Mutations in a minibinder against a glutathione-specific gamma-glutamylcyclotransferase

Target, a glutathione-specific gamma-glutamylcyclotransferase from Agaricomycetes: MSPAPPPPFVVFGYGSLIFKWYFSTTVPGFLKGYVRRFAQKSHDHRGTPENPGRVVTLVHKEDWDLFSCADAFPDEDTVWGVAYTIDPEFEADDGYTMETIPIYGVVEGAEAVIIQQCYVGRKDNPSFIGSEPLPALAHRIWVSEGPSGLNKEYLYSLADAVRELSPASHDAHLFALEALVKGLDATA

Starting binder, 67 residues in three helices: MTEEEQKEFEKEMEEKLEIIDIMVKIIKENPDGPGNKEIEEIAHSLLQEVLKKLAKYNPDRFIEALQ

In silico complex, binder last:
Amino acid sequence: MSPAPPPPFVVFGYGSLIFKWYFSTTVPGFLKGYVRRFAQKSHDHRGTPENPGRVVTLVHKEDWDLFSCADAFPDEDTVWGVAYTIDPEFEADDGYTMETIPIYGVVEGAEAVIIQQCYVGRKDNPSFIGSEPLPALAHRIWVSEGPSGLNKEYLYSLADAVRELSPASHDAHLFALEALVKGLDATA
Amino acid sequence: MTEEEQKEFEKEMEEKLEIIDIMVKIIKENPDGPGNKEIEEIAHSLLQEVLKKLAKYNPDRFIEALQ
Repeated sequence: MSPAPPPPFVVFGYGSLIFKWYFSTTVPGFLKGYVRRFAQKSHDHRGTPENPGRVVTLVHKEDWDLFSCADAFPDEDTVWGVAYTIDPEFEADDGYTMETIPIYGVVEGAEAVIIQQCYVGRKDNPSFIGSEPLPALAHRIWVSEGPSGLNKEYLYSLADAVRELSPASHDAHLFALEALVKGLDATA
Repeated sequence: MTEEEQKEFEKEMEEKLEIIDIMVKIIKENPDGPGNKEIEEIAHSLLQEVLKKLAKYNPDRFIEALQ
């Protein structure tokens, strides 16, 4: 008889993972106590070093409150995304820490923990710039392009994907930004 | 890990991500296509391998993949 497998390793996708590699086994859910914000420069995917774009980052709410002076939606504290359950592997490497962060879902009309823990990335990032006023952020996204394509197409793909995750999904920052950038397209 | 081993690892990971992209594109462009279930299983298994290895050996690139 084989020993019991170790617990699953779960990755929470909050950006391009939601729309780029969506599989039939992908599980929608949300984090509490975090925000998803276009608060990171992109020098080499959705912009250039001379004209960086913006991509999303995941920030703990208490940390974001230190940088949110221009944030139009300071009361948001949930992030809808997807869970990827990775086949179990031994947690034996002392060089890694994994924080226990529950992923929630809506089960029979009620909020419930659906996954007990997932991996959360590093907080400190030299490309992190904090909040920007929405019109300025929208214009940056609207004009930027990098080797991975147009920054606005990244925004539109993410908004479409998040919208489809659940009838309960929401993200005021993302959808306000989408509307502003679509408005810029309509006037160009 | 040596500098050369790190370069080889990163090259391998990027090649695998490109393969995953191609497989997902095939499924998207032909939603009722034959073998899509098998293509999806291969792409999903490959993505699991890549994400697990990046989380261990290149955490910055792992975070970038989530963004």

The site combines strands, loops and short helical stretches of the target. Binder helices 1 and 2 surround target W21 and F23, and helix 2 continues past target Y84 and I86. Helix 3 and the binder's tail meet target V11, Y119 and the Y14 to S16 segment. All structures and outcomes here are computed by a structure prediction model, with no experimental test. Mutations always refer to the binder, and each design is compared with the working design, the best so far.

The first design carries A55L in helix 2, where alanine makes only a backbone hydrogen bond to target Y96. The mutation is predicted to stabilize the complex. Leucine packs against target F9, F90 and Y119, probably filling an aromatic pocket that a methyl group cannot reach. This becomes the working design.

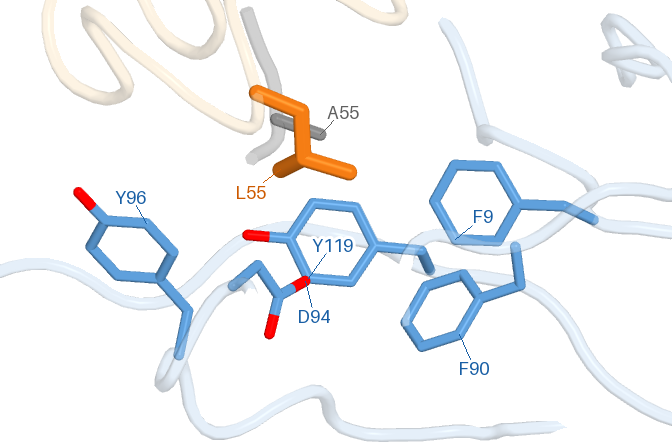
A55L with target F9, F90, D94, Y96 and Y119, showing the old side chain in gray, the new one in orange and the target in blue. In every panel, a dashed line is a polar contact in that particular model; some don't hold up in repeat predictions, and the text doesn't count them.

A65I enlarges a helix 3 alanine that rests on target W21. Predicted affinity is essentially unchanged. Isoleucine keeps that contact and hydrogen-bonds through its backbone to target S16, while binder Q67 loses a backbone bond to the same serine, so the changes may cancel. The mutation is set aside.

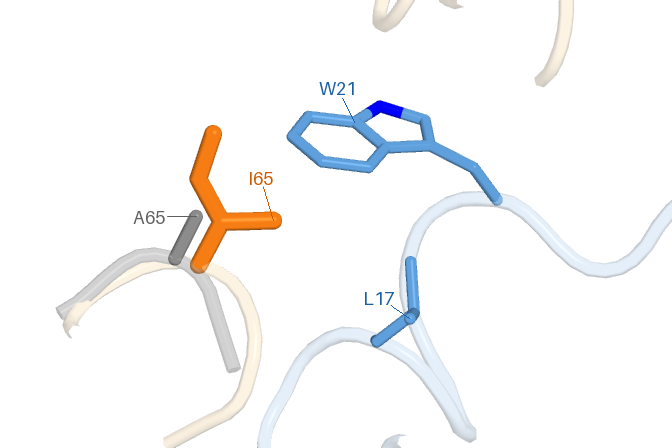
A65I beside target L17 and W21.

Next comes D21E+E29K+E40I. Binder D21 forms a salt bridge with target K20 and a hydrogen bond with W21, binder E29 has no lasting contact, and binder E40 packs on target F23 and S24 and hydrogen-bonds to S24. The design is expected to bind about as well as before and is not kept. E21 merely lies against target K20, K29 stays out of contact and I40 only grazes the target. The lost polar bonds seem dispensable, unless the mutations offset one another.

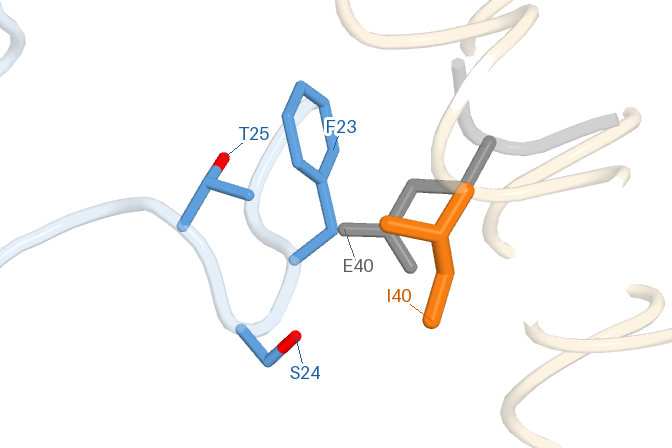
E40I with target F23, S24 and T25.

P59E replaces a helix 3 proline that lies against target Y96. The predicted stability of the complex stays about level. Glutamate contacts target Y96 and K123 and hydrogen-bonds to Y119, but binder E64 loses its bond to target H45, a possible trade. The working design stays as it is.

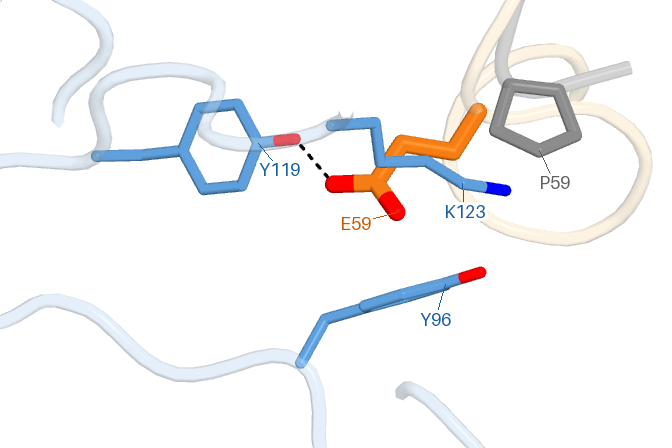
P59E among target Y96, Y119 and K123.

In H44D+A65I, the binder histidine being replaced packs on target F23 and Y84 and hydrogen-bonds to Y84, and the alanine touches target W21. Predicted affinity increases. Binder D44 retains the histidine's contacts and adds hydrogen bonds to target T25 and, through backbone, to Y84, while I65 behaves as before. Since A65I alone is neutral, the gain probably comes from aspartate, a compact acceptor suited to these hydroxyl groups. Both mutations are carried forward.

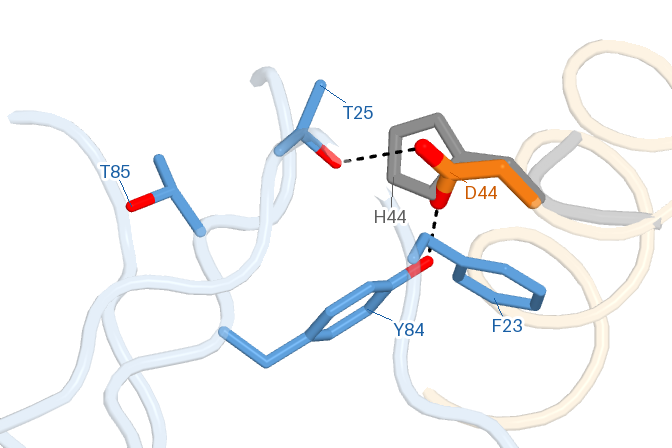
H44D with target F23, T25, Y84 and T85.

E40F+L66I alters the glutamate bonded to target S24 and a leucine that packs on target V11 and Y14, its backbone bonded to those of Y14 and G15. This design is expected to be a much weaker binder and is dropped. F40 lies on target F23 and S24 without hydrogen bonds. I66 contacts target V11, L17 and Y119 but loses both backbone bonds, suggesting a displaced tail, although this design cannot separate the two effects.

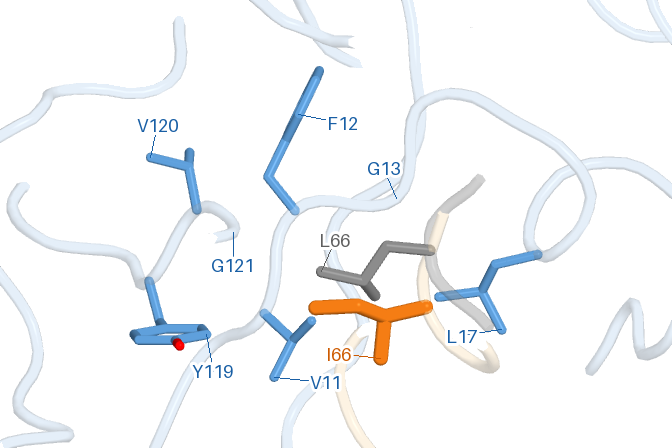
L66I with target V11, F12, G13, L17, Y119, V120 and G121.

E64Y removes a glutamate that hydrogen-bonds to target H45 and sits near the like charge of target D44. The mutation is predicted to destabilize the complex and is discarded. Tyrosine keeps the bond to H45 and packs against it, yet binder L55 and F62 lose target Y119, and binder L66 loses its backbone bond to target Y14. The bulky ring may shift helix 3 enough to outweigh any relief of repulsion.

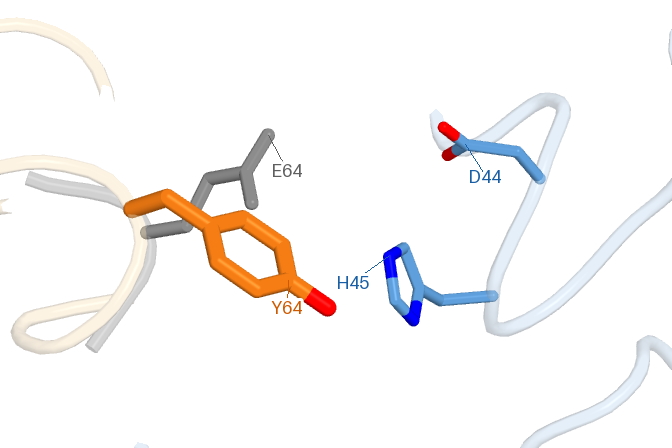
E64Y next to target D44 and H45.

L66I is then tested alone, on the leucine that contacts target V11, Y14 and G15. Predicted affinity decreases, so leucine stays. Isoleucine keeps the packing and the backbone bond to G15 but loses the one to Y14, perhaps because branching close to the main chain fits poorly here. The larger loss with E40F+L66I suggests that phenylalanine adds a cost in that pair.

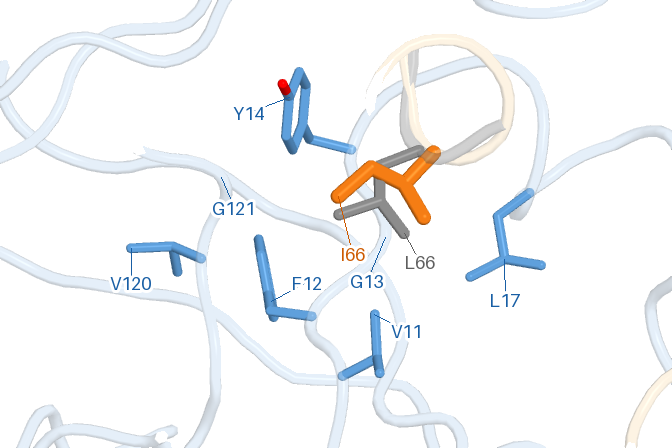
L66I with target V11, F12, G13, Y14, L17, V120 and G121.

L47K+L51W+K52E changes the middle of helix 2, where L47 packs on target W21, F23 and Y84, L51 on target Y84 and I86, and K52 on target I86. A large destabilization of the complex is predicted, and the design is rejected. K47 loses target Y84, W51 additionally reaches target V11, L17 and W21, and E52 moves to target F90. A charge among aromatic rings, crowding by tryptophan and an acid near the target's acidic loop could each contribute.

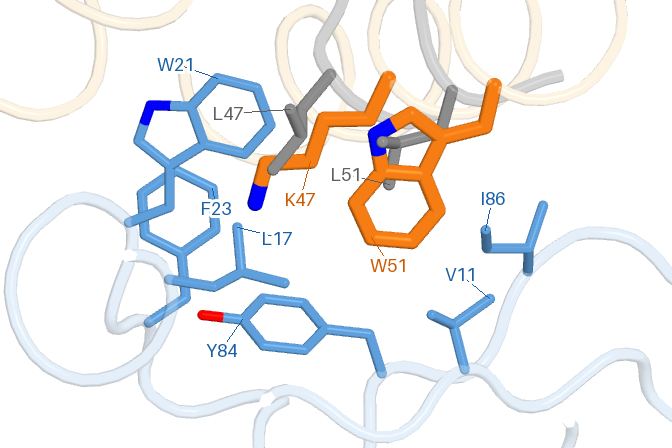
L51W and L47K with target V11, L17, W21, F23, Y84 and I86.

E40K+L51M+E64D replaces the binder residues that contact target F23 and S24, Y84 and I86, and H45, respectively. The result is expected to be a weaker binder and is not retained. K40 loses the bonds to target S24, M51 packs much as leucine does, and D64 exchanges target H45 for a salt bridge with K123. Binder D44 also loses its hydrogen bonds to target Y84, which may matter, but no single mutation can be blamed.

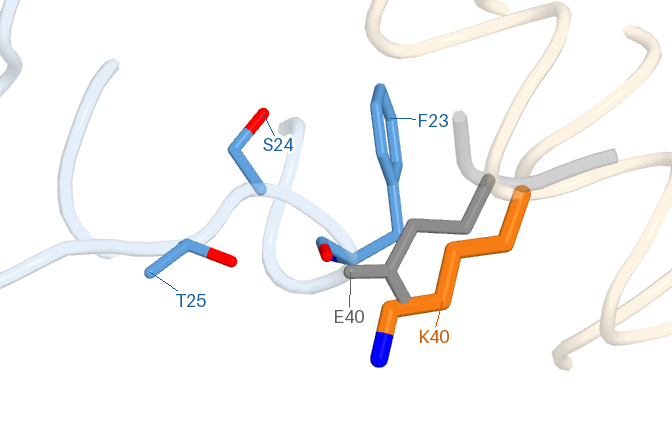
E40K beside target F23, S24 and T25.

In K52R+K56N+P59E, the original K52 touches target I86, while K56 and P59 now have no persistent contacts. Together the mutations are predicted to stabilize the complex. R52 spans target I86 and F90, N56 rests on target Y96, and E59 hydrogen-bonds to target Y119. Broader coverage of this edge is a plausible cause. P59E alone was neutral in an earlier background, but the individual shares are unresolved. All three enter the working design.

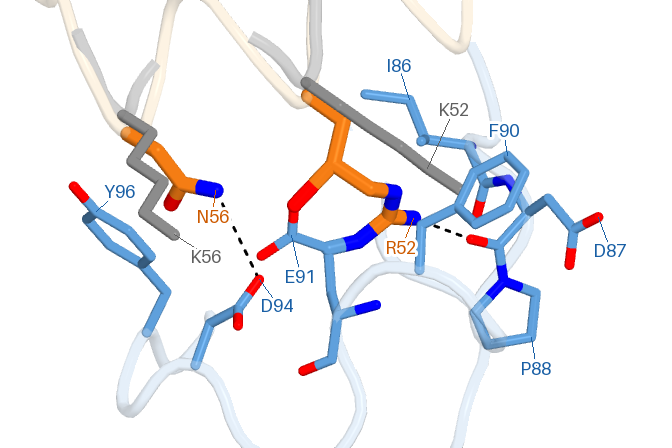
K52R and K56N with target I86, D87, P88, F90, E91, D94 and Y96.

F62L shrinks a helix 3 residue that packs on target V11 and Y119. Predicted affinity rises, and the mutation is kept. Leucine touches only Y119, but binder Q48 and E49 gain contact with target F90, and binder R52 forms a salt bridge with target D94. The smaller side chain may let helix 2 settle more favorably.

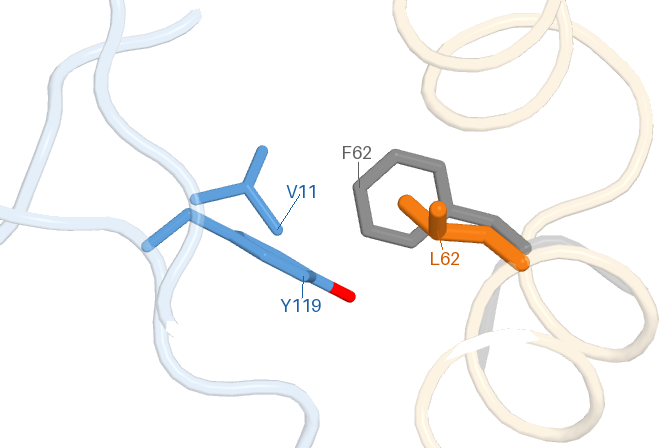
F62L with target V11 and Y119.

S45M lengthens a helix 2 serine that only brushes target F90. No appreciable change in affinity is predicted. Methionine makes equally marginal contact, so the position appears peripheral, and serine remains.

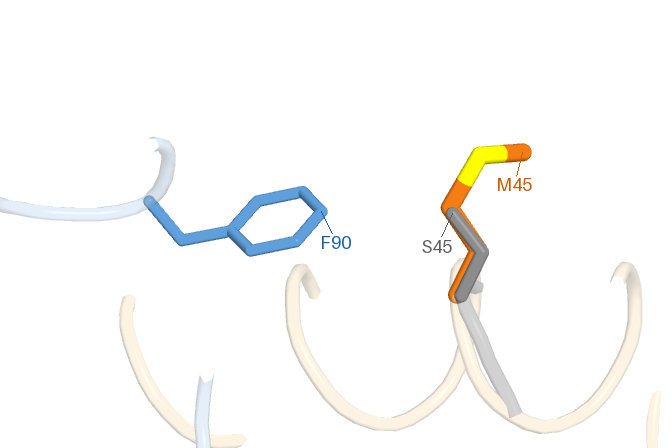
S45M near target F90.

L66N puts an amide in place of the leucine, which now packs on target V11, Y14 and Y119 and bonds to the G15 backbone. Predicted affinity falls sharply, and the design is discarded. Asparagine hydrogen-bonds to the backbone of target F12 and Y14 but gives up V11 and Y119, while binder D44 loses its bonds to target Y84. The new polar contacts apparently cannot replace leucine's nonpolar fit.

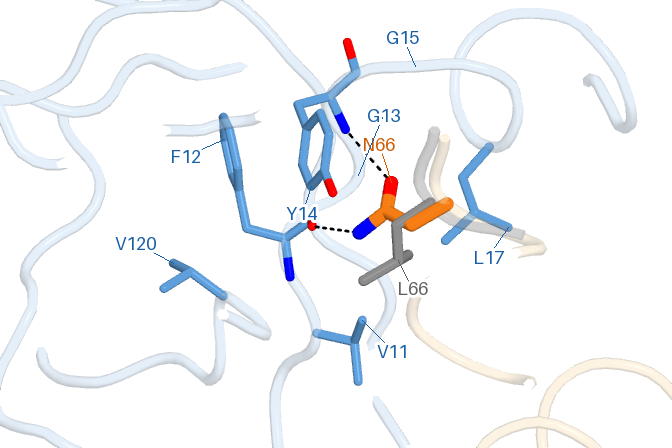
L66N with target V11, F12, G13, Y14, G15, L17 and V120.

V24T+D44L+D60N changes a valine on target W21 and F23, the aspartate bonded to target T25 and Y84, and an aspartate paired with target K123. The combination is predicted to destabilize the complex greatly and is not adopted. T24 keeps its packing, L44 touches only target F23, and N60 loses contact. Losing the bonds at position 44 fits the earlier result with H44D, though the broken salt bridge and the more polar residue 24 may also count.

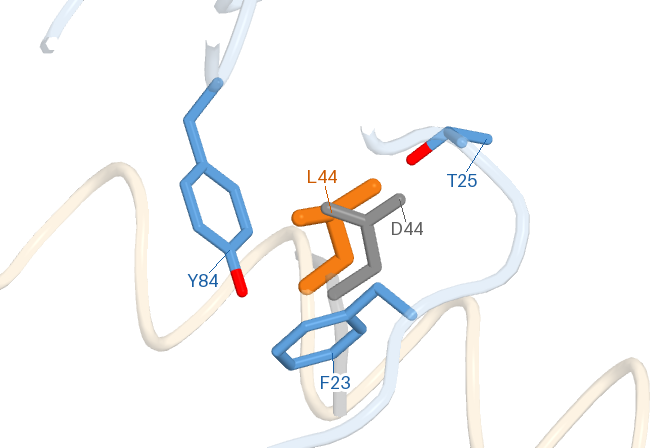
D44L with target F23, T25 and Y84.

E40G+L66Y strips the side chain bonded to target S24 and enlarges the leucine against target V11, Y14 and Y119. A far weaker binder is expected, and neither mutation is kept. G40 scarcely reaches target F23, and Y66 contacts target V11, L17 and G121 while losing Y14 and Y119. The ring may be too large, and glycine may also loosen helix 2.

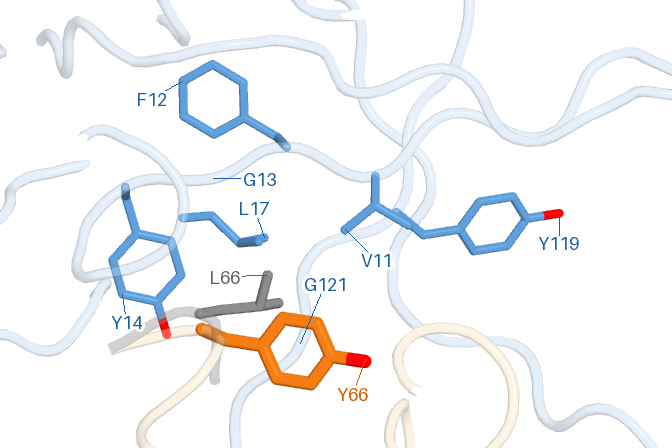
L66Y with target V11, F12, G13, Y14, L17, Y119 and G121.

The best design overall carries H44D+K52R+A55L+K56N+P59E+F62L+A65I. It has a confidently modelled interface and is expected to be a much stronger binder than the starting design.

Final binder: MTEEEQKEFEKEMEEKLEIIDIMVKIIKENPDGPGNKEIEEIADSLLQEVLRKLLNYNEDRLIEILQ

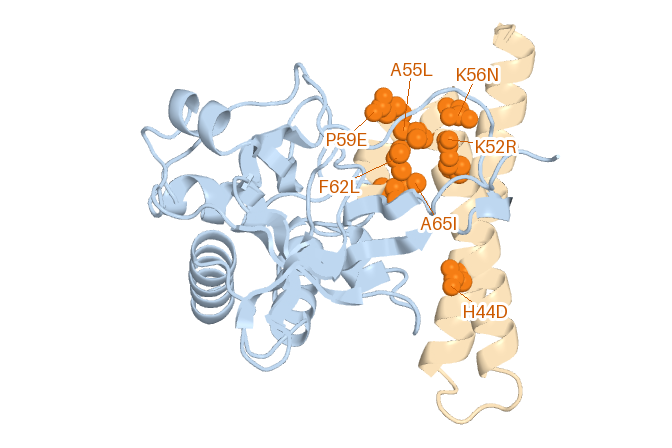
The final complex, with the target in pale blue, the binder in pale orange and side chains that differ from the start as orange spheres.

The predictions favor a nonpolar binder surface built largely from leucine. Binder L55 packs among target F9, Y96 and Y119, L62 is preferred to phenylalanine beside target Y119, and L66 fits against target V11 and Y14, with the tail's backbone bonded to target G15 and S16. Binder L17, I20, V24 and L47 cover target W21 and F23, and L51 meets target Y84, although these positions are untested or changed only in combination.

Around this surface, the predictions favor aspartate at binder position 44 for target T25 and Y84. They also favor R52, N56 and E59 as a group, facing target E91, D94 and Y119. Positions 45 and 65 tolerate the larger residues tried, and evidence at position 40 is mixed. They disfavor branching near the backbone or an amide at position 66, tyrosine at 64, and the combinations that put tyrosine at 66, leucine at 44, or lysine at 47 with tryptophan at 51.